Student: The target is an anti-anti-sigma factor from Spirochaetia.

Target sequence: MPPSCEVTPSYDYACPVLHIKGEFTQDMEKDLEEHYLAIPAGKRGKVVLDFSETQYINSSGIAILIALITRATDEASSLEFAGLSAHFKKVMEIVGLDDFVTMHETLDEAVSPSQES

Starting minibinder sequence: SKDEKEAEKKMPIYKKKLEELAAKPDDQSKKQREKDLAEILAIIDDIKKQSWKNKGNHKIYKELAGYWAIAMLLALKQHDALGFVFN

Modelled complex:
């Protein structure tokens, strides 16, 4: 069975985008980390995680996000989220991720050139 | 500044409390796990307040994010041990 989770990078926007599809659990860890680190360091000033096709997230998935947020903060990079369901956005706000991550309703908002590259 | 000095004073307190919580054995009772989770959530809340006060200071914000990450991982560990699942 092909994996039910998948990370796909896009470099066609003003900043790198990582599209997250399916179930965001421990199985995503290696794939997400590899794609993030594959972004050249000079281009990691702003990176957007697109959750619009994410169906499910568990505590292991949140732990992966926490680790990635910490890495981005350590590098003085901006990690932003887009396309979260209202439920997942609320969960992430309760745990305090909104203090460390900008969250957008849509990918277009997150990558908009009017937000000054 | 006053906010920067307050945060710097709290860093070793966060470190000590989180180290003590992290050192606890995996076979603790449900009651003890609930007490530990409440303590961890209080530490998270305090870190969030300090982060808000220091948003303009990257050095302090980075250090606070580190302790926040440790506290969050400990909280998630307690959630898993108590049988919670995020959907």
């Amino acid at each position: 069975m092909p994996p039910s989770c998948e990370v796909t990078p896009s470099y066609d926007y003003a900043c790198p985008v990582l599209h997250i599809k399916g179930e965001f659990t421990q199985d995503m860890e290696k794939d997400l980390e590899e794609h993030y680190l594959a972004i050249p360091a000079g281009k990691r000033g702003k990176v957007v995680l697109d959750f619009s096709e994410t169906q499910y997230i568990n505590s292991s998935g949140i732990a992966i996000l926490i680790a990635l947020i910490t890495r981005a903060t350590d590098e003085a990079s901006s990690l932003e989220f887009a396309g979260l369901s209202a439920h997942f956005k609320k969960v992430m706000e309760i745990v305090g991720l909104d203090d460390f991550v900008t969250m957008h309703e849509t990918l277009d908002e997150a990558v908009s050139p009017s937000q000054e590259s | 500044s006053k906010d920067e000095k307050e945060a710097e004073k709290k860093m070793p307190i966060y470190k000590k409390k989180l180290e003590e919580l992290a050192a606890k054995p995996d076979d603790q009772s449900k009651k003890q796990r609930e007490k530990d989770l409440a303590e961890i959530l209080a530490i998270i809340d305090d870190i969030k307040k300090q982060s808000w006060k220091n948003k303009g200071n990257h050095k302090i914000y980075k250090e606070l994010a580190g302790y926040w990450a440790i506290a969050m991982l400990l909280a998630l560990k307690q959630h898993d041990a108590l049988g919670f699942v995020f959907n």

Every structure and every change in binding here is predicted by a model rather than measured.

What happens with M72F? Met72, on the binder's third helix, rests against the target's Ile66 and Val95.

Tutor: Computed binding goes down, and the model cannot place the variant reliably, so there are no new contacts to read. A rigid ring is probably too bulky here. The starting design remains the baseline.

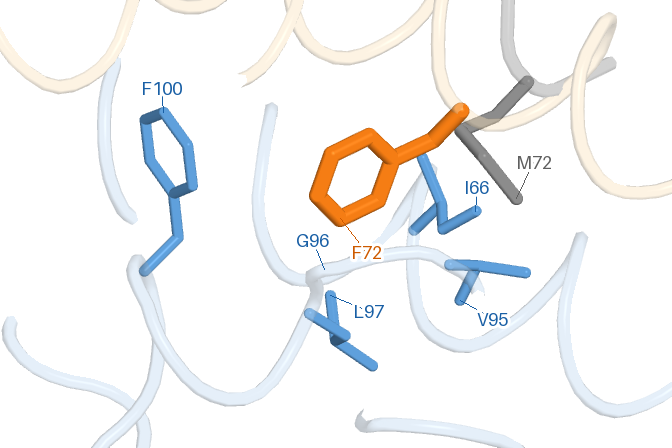
M72F with target Ile66, Val95 and Leu97, showing the old side chain in gray, the new one in orange and target residues in blue. Throughout, dashed lines are the polar contacts of just the one model drawn; the description keeps to bonds found in a majority of the models.

Student: And N87Q? The binder's terminal Asn87 touches target Tyr56 and makes a backbone hydrogen bond to target His87.

Tutor: Predicted binding is about the same, so the edit is not kept. The longer glutamine loses Tyr56 but retains the backbone bond, which presumably depends little on the side chain.

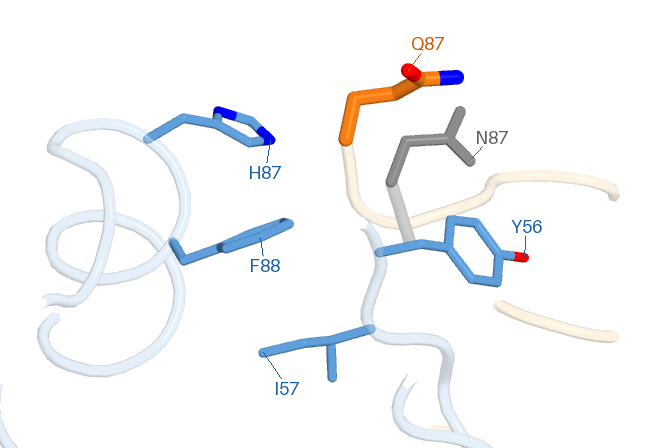
N87Q beside target Tyr56, Ile57, His87 and Phe88.

Student: Binder Leu73, in helix 3, lies against target Ala63. How does L73Y fare?

Tutor: It is a poorer predicted binder, with no trustworthy bound arrangement. Tyrosine's size and polar hydroxyl may both suit this small nonpolar contact badly. Leucine stays.

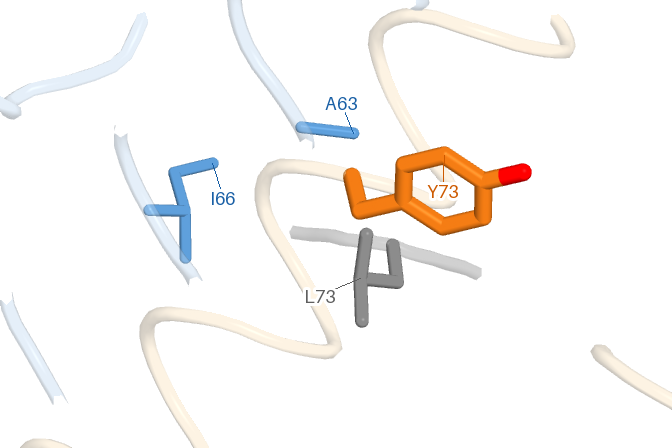
L73Y near target Ala63 and Ile66.

Student: What about A69V? Ala69, on the same binder helix, only grazes target Ile66 and Thr70.

Tutor: Computed binding goes down, so alanine is retained. The variant's placement is too uncertain to describe, but a light contact need not mean spare room, and valine may crowd the interface.

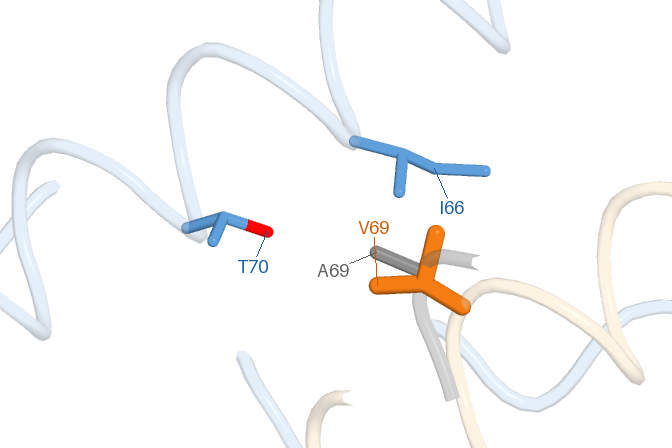
A69V facing target Ile66 and Thr70.

Student: A65V makes the same swap one helical turn earlier, where binder Ala65 contacts target Thr73.

Tutor: This is a far better predicted binder and becomes the baseline. Val65 keeps Thr73 and reaches target Phe100, which binder Ser51 now touches too. The added methyl groups likely fill a gap beside that aromatic ring, burying more nonpolar surface.

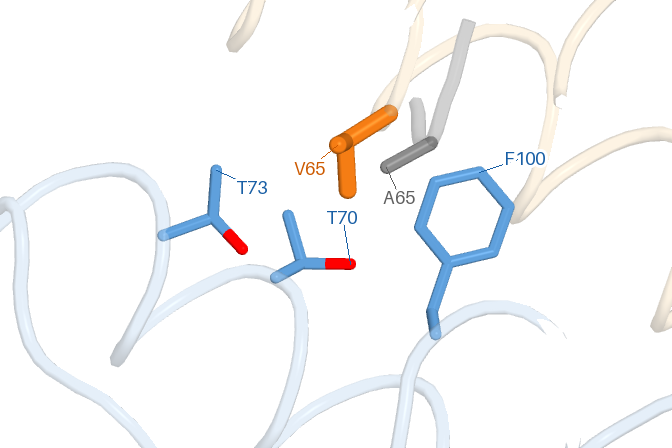
A65V with target Thr70, Thr73 and Phe100.

Student: With Val65 in place, binder Met72 touches target Ile66, Val95, Gly96 and Leu97. What does M72A do?

Tutor: Computed binding goes up sharply, and the edit joins the baseline. Alanine reaches only Ile66 and Val95, but other binder residues gain: Ile44 meets target Val95, while Trp68 hydrogen-bonds to that valine's backbone and rests on target Gly96. A small residue probably lets the helices settle closer to the target, which would also explain why phenylalanine fares badly.

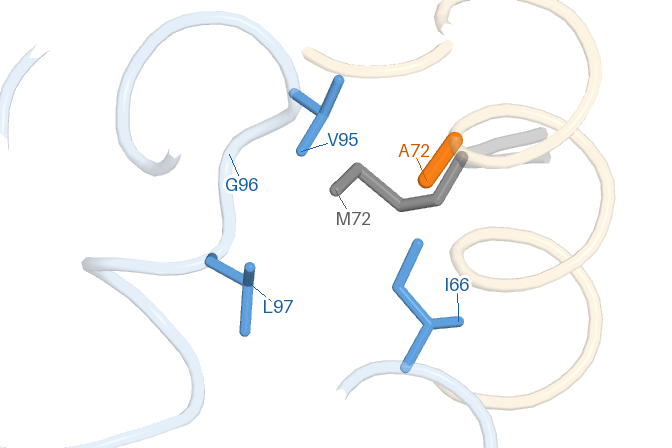
M72A among target Ile66, Val95, Gly96 and Leu97.

Student: And H79M? His79, late in the binder's third helix, just brushes target Ile94.

Tutor: The variant is a better predicted binder, so Met79 is carried forward with Val65 and Ala72. It sits against Ile94, as binder Leu41 now does. A flexible, nonpolar chain plausibly covers isoleucine better than a polar ring can.

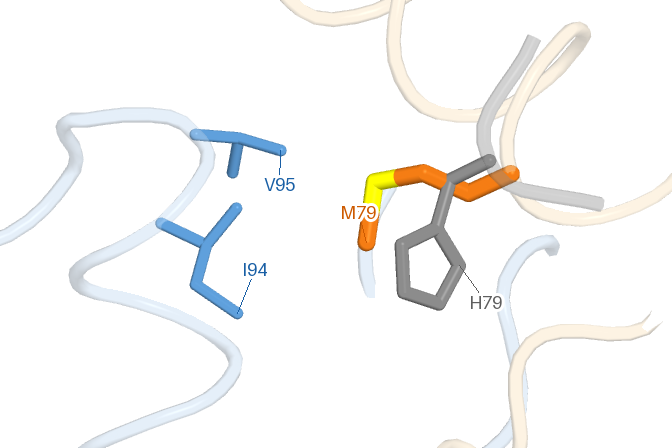
H79M next to target Ile94 and Val95.

Student: K49E reverses a charge in binder helix 2, where Lys49 has no lasting contact with the target.

Tutor: Computed binding is essentially unchanged, and the baseline stands. Glutamate finds no partner on the target either, which probably explains why the charge matters little.

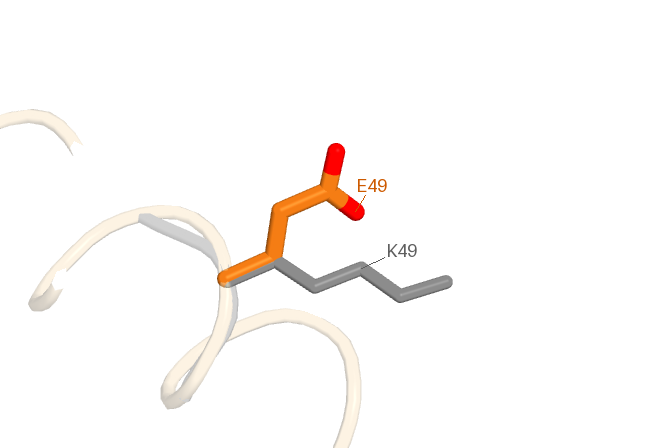
K49E, with no target residue near enough to draw.

Student: In that helix, binder Ile44 leans on target Val95. What follows from I44V?

Tutor: Predicted binding stays about level, and Ile44 remains. Valine, one carbon smaller, only skims target Val95 and Gly96, suggesting that this contact contributes little by itself.

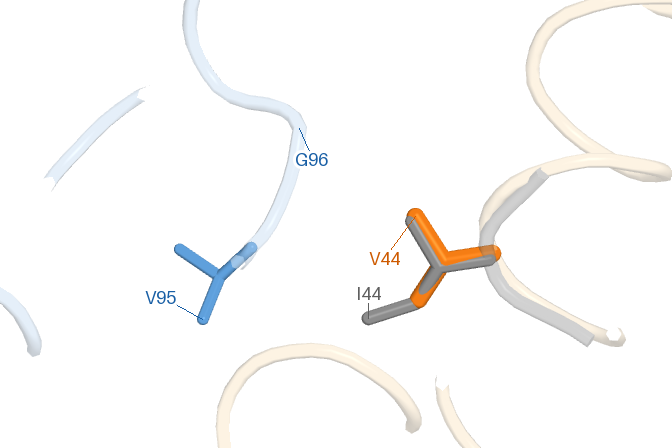
I44V alongside target Val95 and Gly96.

Student: How about K48R? Binder Lys48, also in helix 2, lies along target Gly96, Asp99 and Phe100 and forms a salt bridge with Asp98.

Tutor: There is no clear change in computed binding, so lysine stays. Arginine preserves those contacts and adds a salt bridge to Asp99. Water competes for surface charges, which may be why the extra pairing brings no evident gain.

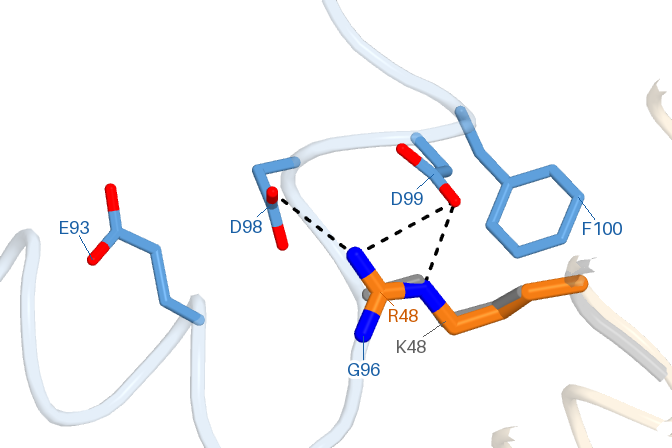
K48R with target Gly96, Asp98, Asp99 and Phe100.

Student: Binder Ala69 still sits at the edge of contact with target Ile66 and Thr70. What does A69M give?

Tutor: A poorer predicted binder, which is set aside. Methionine reaches target Ile66, Leu97 and Phe100, and binder Trp68 and Ala72 gain contacts. However, binder Lys48 loses target Gly96, Asp99 and its salt bridge to Asp98. As with valine, added bulk here may disturb how the binder sits.

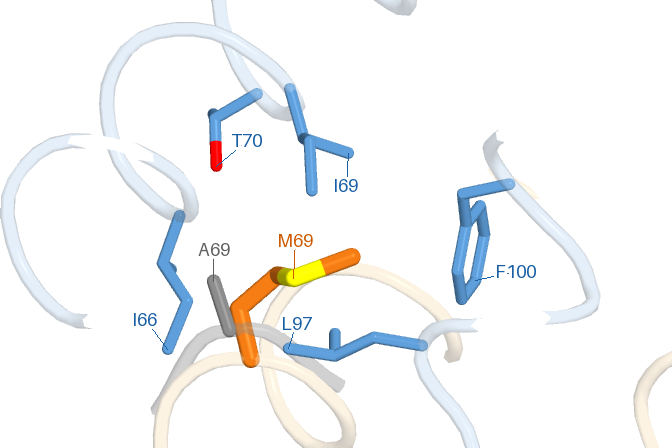
A69M amid target Ile66, Thr70, Leu97 and Phe100.

Student: And A42K? Ala42, in binder helix 2, makes no consistent contact with the target.

Tutor: Computed binding hardly moves, leaving the baseline as it is. Lysine does not engage the target either, and presumably faces solvent.

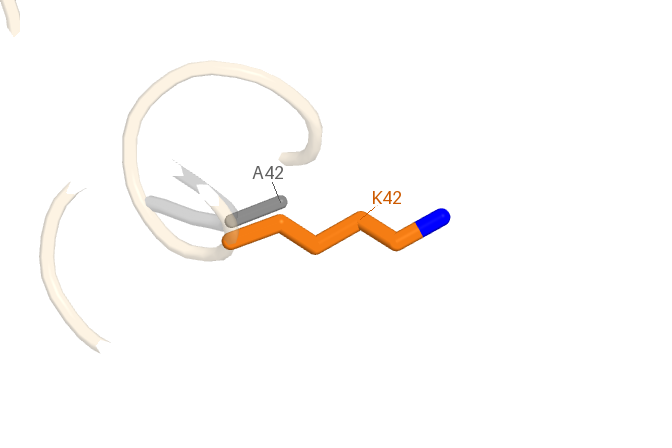
A42K, with no target residue within drawing range.

Student: Binder Leu76, in helix 3, nestles among target Ser59, Ile62, Ala63 and Val95. What happens with L76W?

Tutor: Computed binding goes down steeply, so leucine is kept. Tryptophan touches target Ile62 and Val91 but gives up the rest. Binder Ala72 trades target Ile66 for Val95, binder Lys48 loses its salt bridge, and binder Phe86 leaves target Asn58. Such widespread changes suggest that the large ring pushes the interface out of register.

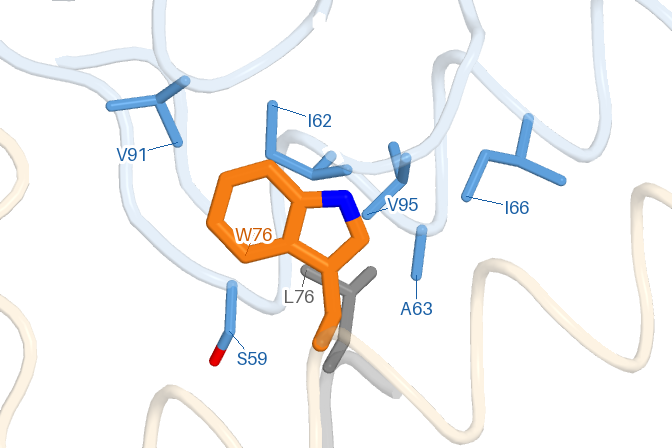
L76W surrounded by target Ser59, Ile62, Ala63, Val91 and Val95.

Student: What about K62A, where Lys62 in binder helix 3 touches target Asp74?

Tutor: It is a comparable predicted binder and is not adopted. Alanine only just reaches target Thr73 and Asp74, so the lysine's contact appears dispensable despite the opposite charges.

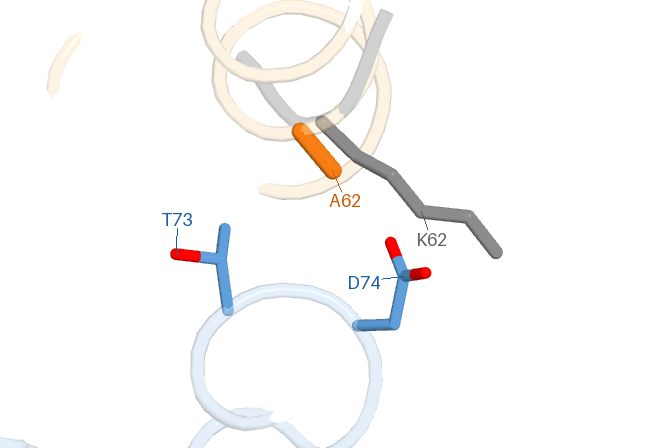
K62A opposite target Thr73 and Asp74.

Student: In the binder's tail, Phe86 contacts target Asn58, Ser59, Ile62 and Val91, with a backbone hydrogen bond to His87. How does F86V compare?

Tutor: Predicted binding is much the same, and Phe86 stays. Valine retains only Asn58 and Val91, while binder Lys62 and Leu76 lose target Asp74 and Ala63, respectively. The contacts do not explain why these losses cost so little.

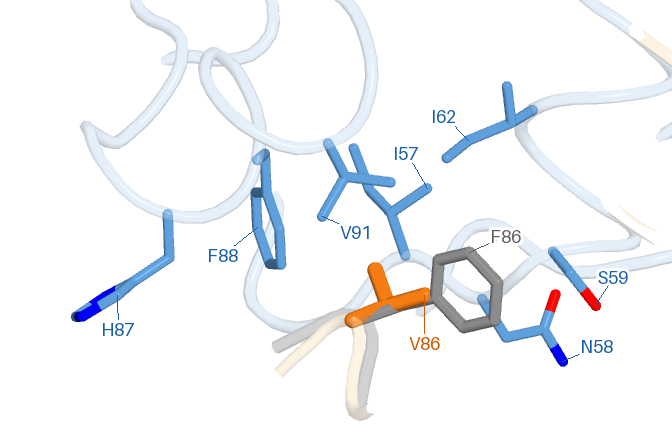
F86V near target Asn58, Ser59, Ile62, His87 and Val91.

Student: And M11I? Met11, in the binder's first helix, has no persistent target contact.

Tutor: Computed binding holds roughly steady, so methionine remains. Isoleucine also makes no regular contact, as expected for a position outside the interface.

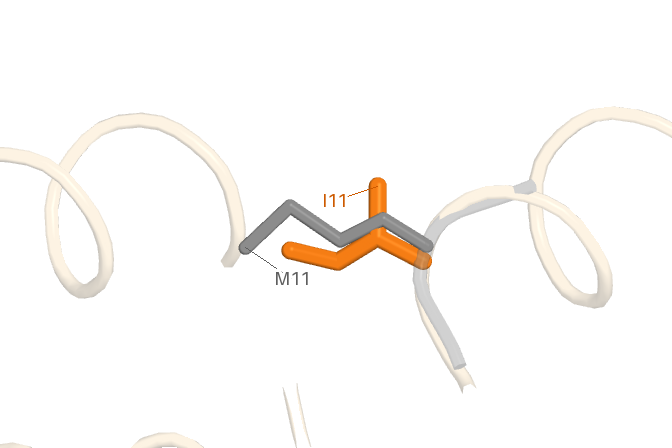
M11I, with no target residue close enough to show.

Student: Which design is best overall?

Tutor: The baseline carrying A65V, M72A and H79M. It is a far better predicted binder than the start, with a confidently modelled interface.

Final sequence: SKDEKEAEKKMPIYKKKLEELAAKPDDQSKKQREKDLAEILAIIDDIKKQSWKNKGNHKIYKELVGYWAIAALLALKQMDALGFVFN

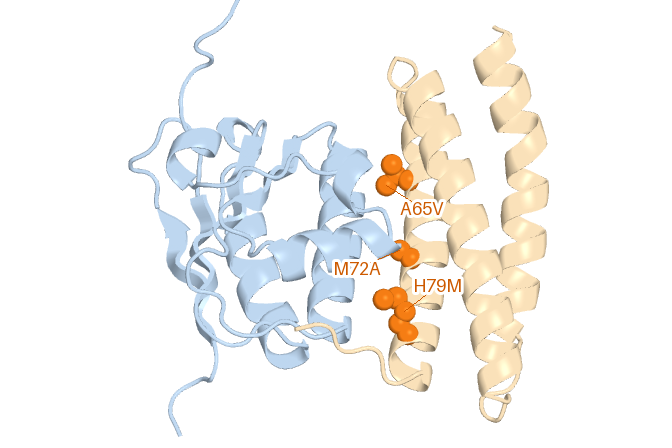
The whole final complex, with the target pale blue, the binder pale orange and the side chains changed by A65V, M72A and H79M as orange spheres.

Student: So what does this target want from a binder?

Tutor: The predictions favor a nonpolar helix face with carefully sized side chains. On the binder, that means valine at 65 against target Thr73 and Phe100, methionine at 79 against target Ile94, and small alanines at 69 and 72 facing target Ile66. Leucines at binder positions 73 and 76 suit the surface around target Ala63.

Binder Trp68 spans target Ile66, Ile69, Leu97 and Phe100 and hydrogen-bonds to the backbone of Val95. It looks central, though no variant tests it. Around this core, lysine or arginine at binder position 48 pairs with target Asp98, binder Asp80 hydrogen-bonds to target Ser59, and the tail makes backbone bonds to target His87.

The edits at binder positions 11, 42, 44, 49, 62, 86 and 87 make little predicted difference. What the predictions disfavor is excess bulk in the middle of helix 3: aromatic rings at 72, 73 and especially 76, and valine or methionine at 69. They favor side chains that fit without displacing their neighbors, even when a larger one would touch more of the target.